# Substitutions in a nanobody directed at a Chitinophaga bacilliredoxin

## The starting design

The target was a putative YphP/YqiW family bacilliredoxin from Chitinophaga dinghuensis, possibly a single domain of the protein.

Target sequence: MPYSPLLIKPFKDELTSIGVKELLTPEDVDKALDQPGTTLVVVNSVCGCAAGIARPAVRKLLDDESGHKPDRIVTVFAGQELEATARFRQHIADIPPSSPSFALFKDKELIYFIPKHRIESRDANAVASDLLSVFEEYA

Starting nanobody: QVQLVESGGGLVQPRGSLRLSCAASGFYIFNYDVSWYRQAPGKEREMVSTIKRGTSRTNYSDSVKGRFTISRDNAKNTVYLHMNSLKPEDTAVYYCNATSRRLKPWGQGTQVTVSS

This is the structural model for those sequences.
């Protein structure tokens, strides 16, 4: 059973309020990943490291003055949007399921991934720094 | 702390097989080009095989094509070198190296000895 919408809303709002687009259906996922250029997928969750690290890292990378950004940032909510999350994971079947996580696509191909254990062992600055570096590389 | 650890080396008879492992800690192996190199006594280090970051593209030196296979296990954060049809010429210390634009860690090596 998914979480109460009232419980989840603040966690979703942390990303949607800064312009991250939610993917709510399998069709939303397929459409987002069928785009040229770069797409960052944020796998959101209720996990403490999502709250303390993953979501804050998205704000830090968007606030960064360097200007290194993907063409699009989208999110799926693991544990809530069950079908959308499952569909996303089908696109990266080679990677063990992990939430929270970050996946970067370039021209429909997965080129970079940050699993939960690489999020929870660090801090938001370190995660944002990783993402900014890879955006610069694939810009 | 970023680290690569090779294992699986040893003594093997000609035409035998070995599997080498390159286990990574401190970074996620999917995000790096990983290469196996080898160095025989008195010789220069030479590339053996590479698996490209983010994809499953692989390359092999001519001397090992058809005999060696490189693979990656993302769950174990490990790259393997499956060595078949081994020859005395394959005797060397084998090293793995992971490369991105900014970072190029090396392991300490594992000895492979193929003797008659």
């Amino acid at each position: 059973m998914p979480y109460s919408p009232l419980l989840i809303k603040p966690f979703k709002d942390e990303l949607t309020s800064i312009g991250v687009k939610e993917l709510l259906t399998p069709e939303d996922v397929d459409k987002a990943l069928d785009q040229p250029g770069t797409t960052l997928v944020v796998v959101n969750s209720v996990c403490g490291c999502a709250a303390g690290i993953a979501r804050p890292a998205v704000r830090k990378l968007l606030d960064d003055e360097s200007g290194h950004k993907p063409d699009r940032i989208v999110t799926v909510f693991a544990g809530q949007e069950l079908e959308a999350t499952a569909r996303f994971r089908q696109h990266i079947a080679d990677i063990p399921p992990s939430s929270p996580s970050f996946a970067l696509f370039k021209d429909k191909e997965l080129i970079y991934f940050i699993p939960k254990h690489r999020i929870e062992s660090r801090d938001a600055n370190a995660v944002a720094s990783d993402l900014l570096s890879v955006f610069e590389e694939y810009a | 702390q970023v680290q690569l650890v090779e294992s699986g080396g040893g003594l093997v008879q000609p035409r035998g097989s070995l599997r080498l492992s390159c286990a990574a800690s401190g970074f996620y192996i999917f995000n790096y080009d990983v290469s196996w190199y080898r160095q025989a006594p008195g010789k220069e280090r030479e590339m053996v095989s590479t698996i490209k970051r983010g994809t499953s593209r692989t390359n092999y030196s001519d001397s090992v094509k058809g005999r060696f296979t490189i693979s990656r296990d993302n769950a174990k954060n490990t790259v393997y070198l499956h060595m078949n049809s081994l020859k005395p010429e394959d005797t060397a210390v084998y090293y793995c190296n992971a490369t991105s634009r900014r970072l190029k860690p090396w392991g300490q090596g594992t000895q492979v000895t193929v003797s008659s």

Numbering runs sequentially along each chain and follows no antibody scheme. All structures and effects on binding were computed rather than measured.

The nanobody's CDR1 lay across the target's Leu110–Phe113 strand. Its Tyr28 rested against target Ile95, Phe113, Pro115 and His117, and its Phe30 against Ile95, Leu110, Tyr112 and Phe113. Binder Asn31 touched target Tyr112 and hydrogen-bonded to the Phe113 backbone, while the backbone of binder Gly26 bonded to target Arg118. The target's helical Glu137 formed a salt bridge with Arg53 of CDR2 and touched Arg101 of CDR3.

Each design was made from, and compared with, the best so far, termed the reference.

## CDR1 and position 101 of CDR3

F27L+F30Y was predicted to leave binding essentially unchanged, and the starting design remained the reference. Leu27, like the phenylalanine before it, only grazed target Arg118. Tyr30 gave up contact with target Tyr112 and Phe113 but hydrogen-bonded to the Leu110 backbone, which may have offset the loss.

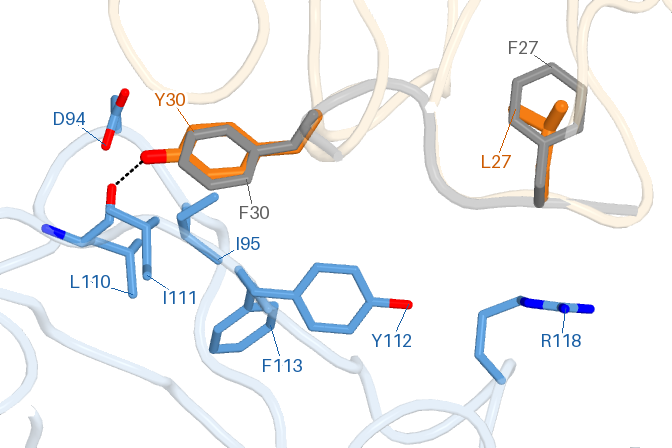
F27L+F30Y near target Ile95, Leu110, Tyr112, Phe113 and Arg118, with old side chains gray, new ones orange and target residues blue. Here and below, any dashes link polar atoms that lie close in one sampled model; some don't hold up in repeat predictions, and the text doesn't count them.

F27E+R101G was predicted to diminish binding sharply, and no reliable pose emerged. The pair added an acid and removed the arginine beside target Glu137, plausibly a poor exchange near a carboxylate.

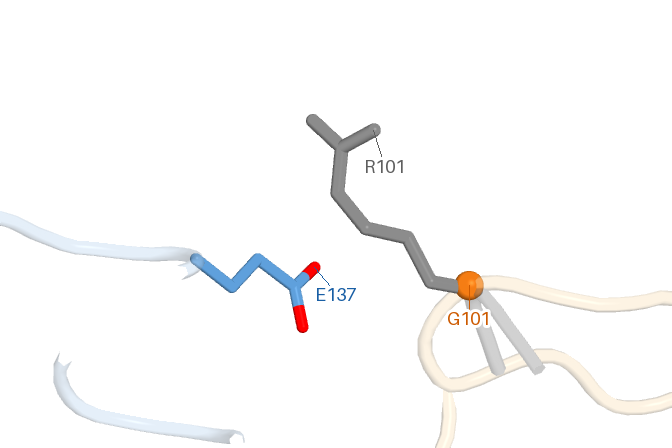
R101G beside target Glu137.

A large drop in predicted binding also followed G26W+R101D. Trp26 lost the backbone hydrogen bond to target Arg118. Asp101 bonded to target Ser133, and binder Arg53 to target Tyr138, but the aspartate sat close to Glu137, where like charges probably repelled.

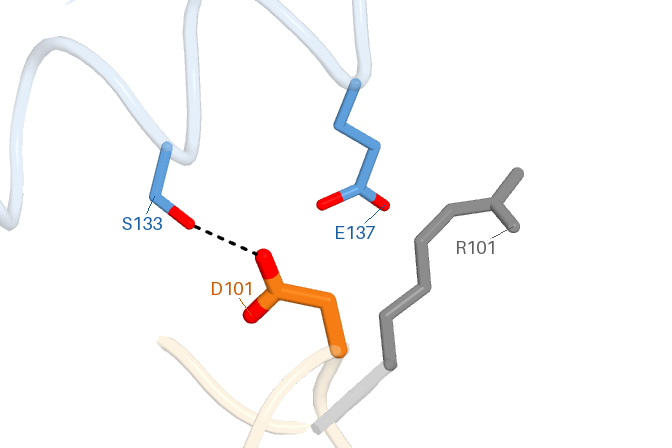
R101D with target Ser133 and Glu137.

F27N+N31D greatly diminished predicted binding and left the complex poorly defined. Aspartate lacks the side-chain donor of asparagine, so it may have been unable to maintain the bond to the target's Phe113 backbone. The loss of the ring at binder position 27 could also have contributed.

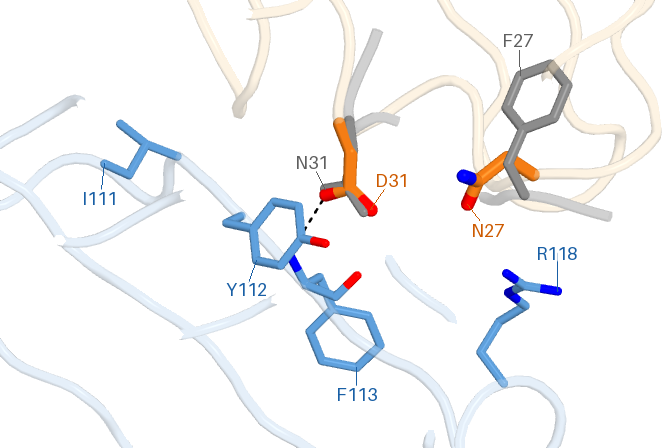
F27N+N31D near target Tyr112, Phe113 and Arg118.

With F27Y+F30Y, binding was predicted to fall steeply, and the nanobody could not be placed with confidence. Tyr30 had been tolerated alongside Leu27, which implicated Tyr27, at least in this pairing. The marginal contact of that position with target Arg118 did not explain the difference.

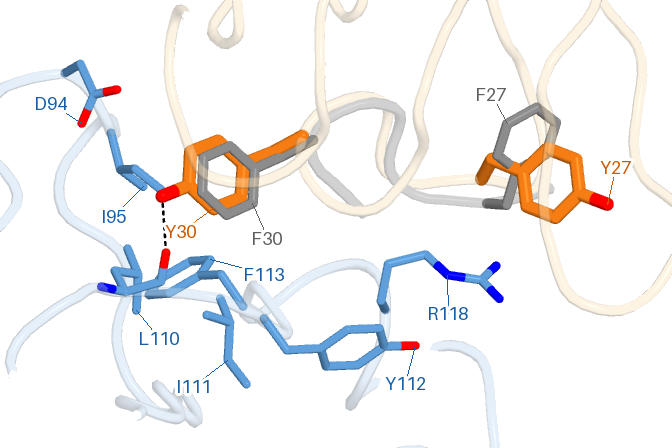
F27Y+F30Y near target Ile95, Leu110, Phe113 and Arg118.

F30W+N31M was predicted to diminish binding severely, again without a dependable pose. Tryptophan may have been too bulky for the space between target Ile95 and the strand, and the methionine side chain could not reproduce asparagine's hydrogen bonding.

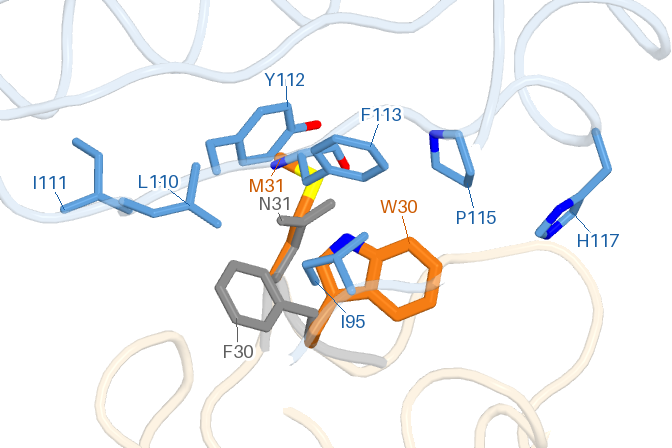
F30W+N31M laid onto the reference pose, near target Ile95, Tyr112 and Phe113.

For G26S+F30S, predicted binding was much weaker and the docking uncertain. Ser30 offered little nonpolar surface to the target patch that Phe30 had covered, and Ser26 may have restricted the backbone that bonded to target Arg118.

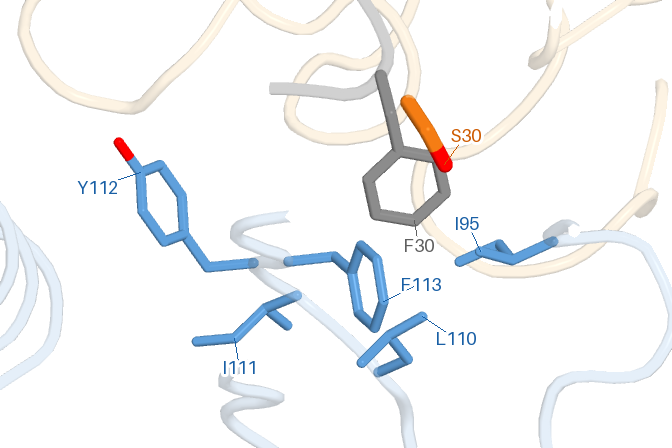
F30S facing target Ile95, Leu110, Tyr112 and Phe113.

N31W+R101N likewise brought a large predicted loss and no credible complex. A bulky indole replaced the small amide at the target strand, while the positive charge next to target Glu137 disappeared. Either could have been responsible.

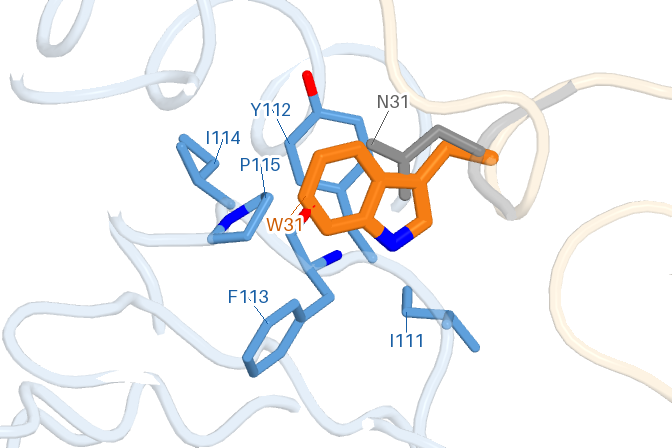
N31W laid onto the reference pose, near target Tyr112 and Phe113.

## CDR2 and CDR1 along the target strand

Y28F+G54V was predicted to diminish binding markedly, leaving no trustworthy pose. Binder position 28 kept its ring but lost its hydroxyl. Gly54 had only brushed target Leu110 and Ile111, and valine, which branches close to the backbone, may have fitted poorly there.

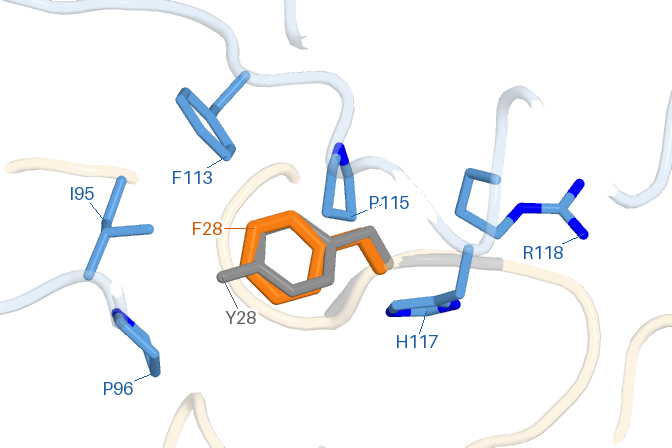
Y28F near target Ile95, Phe113, Pro115 and His117.

Y28F+G54L was predicted to boost binding and became the reference. It differed from the preceding design only at position 54, so leucine suited this setting better than valine, probably because its longer side chain reached target Leu110, Ile111 and Tyr112. The pose shifted, and Phe28 now lay against target Pro115, His117 and Arg118. Binder Arg53 settled against target Ile111 and hydrogen-bonded to its backbone and to Tyr138. In exchange, Gly26 lost its bond to target Arg118, and Phe30 left target Leu110 and Tyr112.

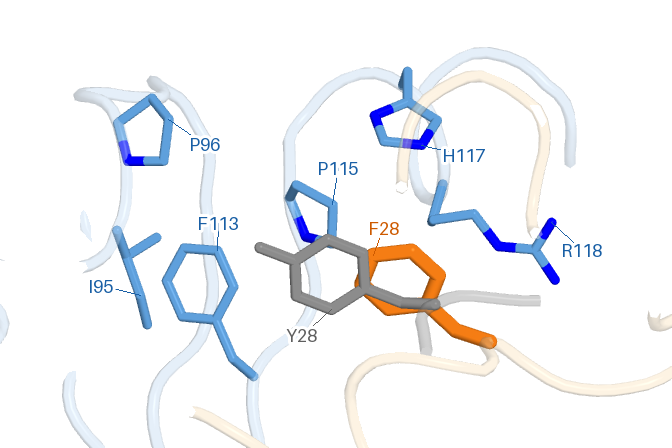
Y28F near target Phe113, Pro115, His117 and Arg118.

S56R+T99K diminished predicted binding. Ser56 had skimmed target Asp94, but neither new basic side chain found a lasting partner. Binder Arg53 lost its hold on target Ile111, and a backbone hydrogen bond between framework Asn74 and target His117 disappeared, suggesting an indirect disturbance.

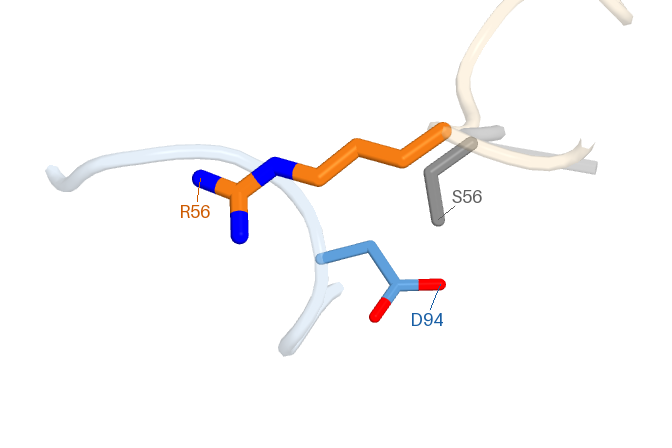
S56R with target Asp94.

Binding was also predicted to decline with F27E+S56N. Glu27 formed no salt bridge with target Arg118 and remained peripheral, as did Asn56 beside target Asp94. Binder Arg53 no longer rested against target Ile111, a change the local contacts did not explain.

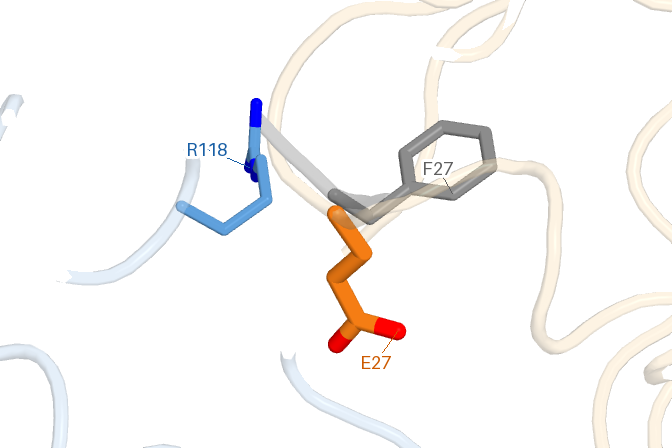
F27E with target Arg118.

N31W+L54F was predicted to diminish binding drastically, and the pose became unreliable. Both original binder residues had touched target Tyr112, so larger rings at these positions may have crowded the strand and displaced the hydrogen bond to Phe113.

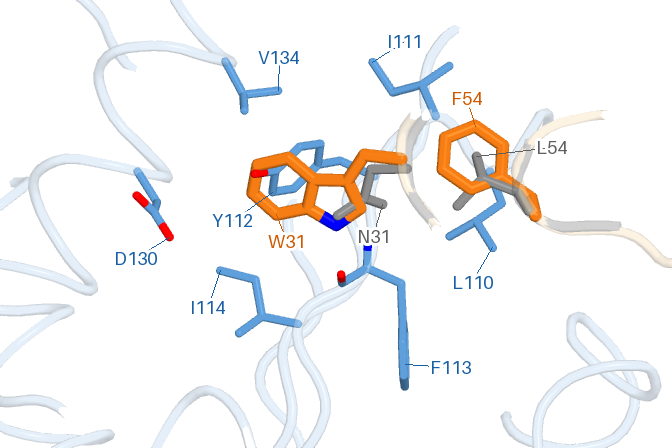
N31W+L54F laid onto the reference pose, near target Leu110, Ile111, Tyr112 and Phe113.

F28Y+I29F produced a steep fall in predicted binding. Tyr28 kept the same target neighbors as Phe28, and position 29 made no persistent target contact before or after. However, binder Phe30 lost target Phe113 and Arg53 lost target Ile111. The larger residue at position 29 may have reshaped CDR1, although it was not tested alone.

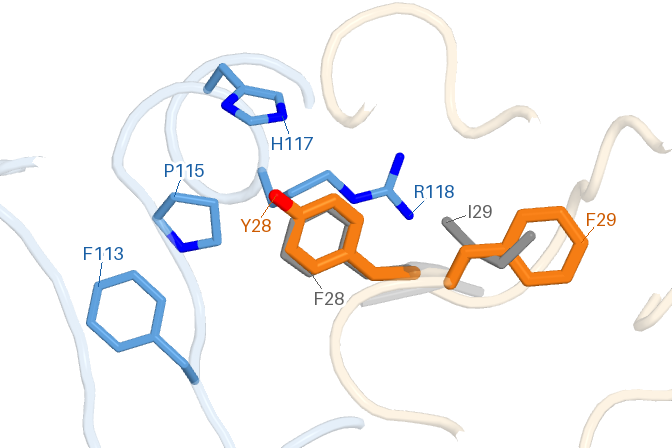
F28Y+I29F near target Phe113, Pro115, His117 and Arg118.

## CDR3 and the neighboring loops

D33T+S100L was predicted to boost binding strongly and became the reference, retaining Phe28 and Leu54. Whereas Ser100 had scarcely reached target Glu137, Leu100 nestled against both Tyr112 and Glu137, and binder Leu103 also came to touch Glu137. Leucine plausibly filled space between the target's strand and helix. Position 33 stayed clear of the target, but removing its charge may have helped indirectly.

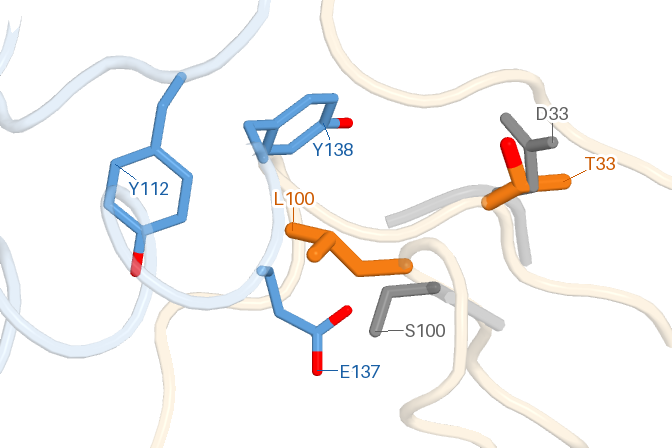
D33T+S100L near target Tyr112, Glu137 and Tyr138.

F28G+F30L was predicted to diminish binding substantially. Leu30 preserved the contacts with target Ile95 and Phe113, but Gly28 had no ring to cover Pro115 and His117 and only grazed Arg118. Binder Leu100 and Leu103 also separated from target Glu137, suggesting that CDR1 helped to position CDR3.

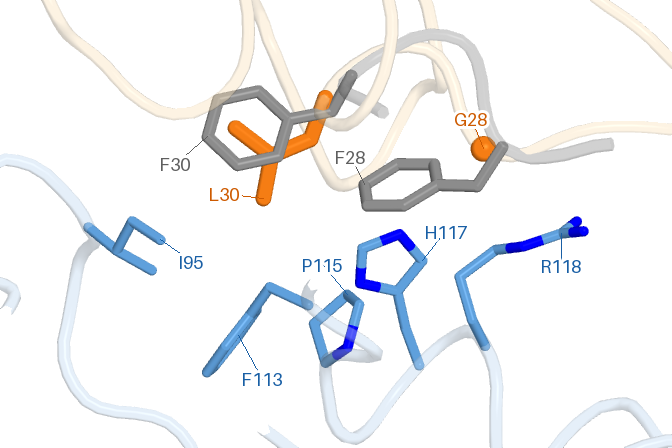
F28G+F30L near target Ile95, Phe113, Pro115, His117 and Arg118.

With N31Y+L54F, predicted binding dropped heavily and no convincing pose remained. Crowding around target Tyr112 was again a possible cause. Because Phe54 was only ever tested with an aromatic residue at position 31, its own effect remained unknown.

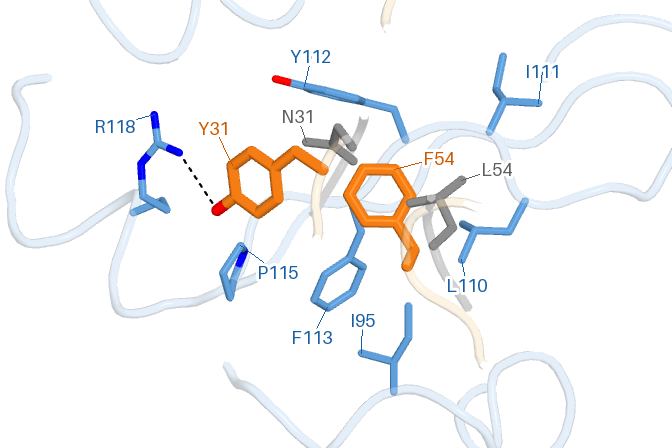
N31Y+L54F near target Leu110, Ile111, Tyr112 and Phe113.

F28Y+L100S was predicted to diminish binding by a wide margin. Tyr28 retained the contacts of Phe28, whereas Ser100 lost target Tyr112 and Glu137. Binder Leu103 also left target Glu137, although Arg101 gained a backbone hydrogen bond to it. With Thr33 still present, this supported a role for Leu100 without excluding a cost from Tyr28.

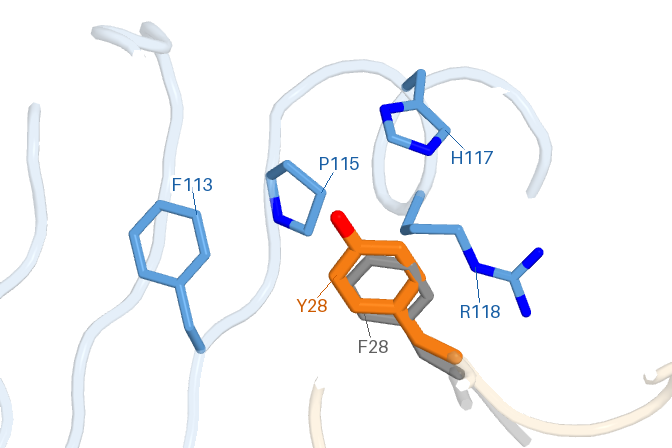
F28Y near target Phe113, Pro115, His117 and Arg118.

## The resulting interface

The best design overall carried Y28F+D33T+G54L+S100L. It was predicted to bind far better than the starting nanobody, with a confidently modelled interface.

Final nanobody: QVQLVESGGGLVQPRGSLRLSCAASGFFIFNYTVSWYRQAPGKEREMVSTIKRLTSRTNYSDSVKGRFTISRDNAKNTVYLHMNSLKPEDTAVYYCNATLRRLKPWGQGTQVTVSS

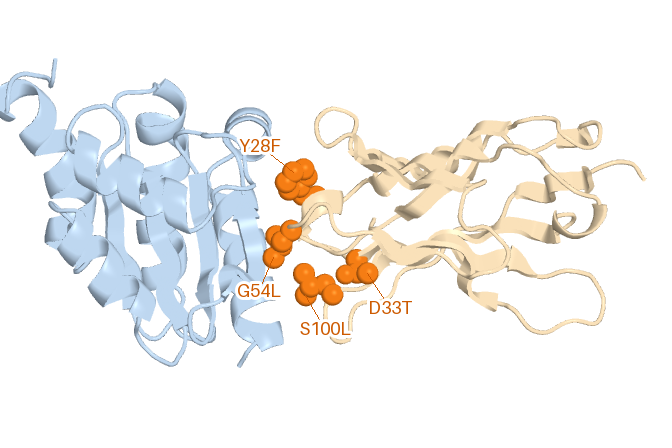
The whole final complex, with the target pale blue, the binder pale orange and side chains that differ from the start as orange spheres.

The predictions favored nonpolar coverage of the target strand and its surroundings. In CDR1, this meant an aromatic ring at position 28 against target Pro115, His117 and Arg118, and phenylalanine at 30 against target Ile95 and Phe113. Leucine was favored at binder position 54, over target Leu110–Tyr112, and at 100, between target Tyr112 and Glu137.

Polar side chains completed the modelled interface. Binder Asn31 hydrogen-bonded to the target's Phe113 backbone, and Arg53 to the Ile111 backbone and Tyr138. Target Glu137 was met by a basic CDR3, with Arg101 bonding to its backbone, Arg102 forming a salt bridge and Leu103 lying alongside.

The predictions disfavored designs that replaced Asn31 or Arg101, put an acid near target Glu137, placed valine at 54, or reduced positions 28, 30 or 100 to glycine or serine. Because substitutions were tested in pairs, most of these preferences remain inferences about the individual positions.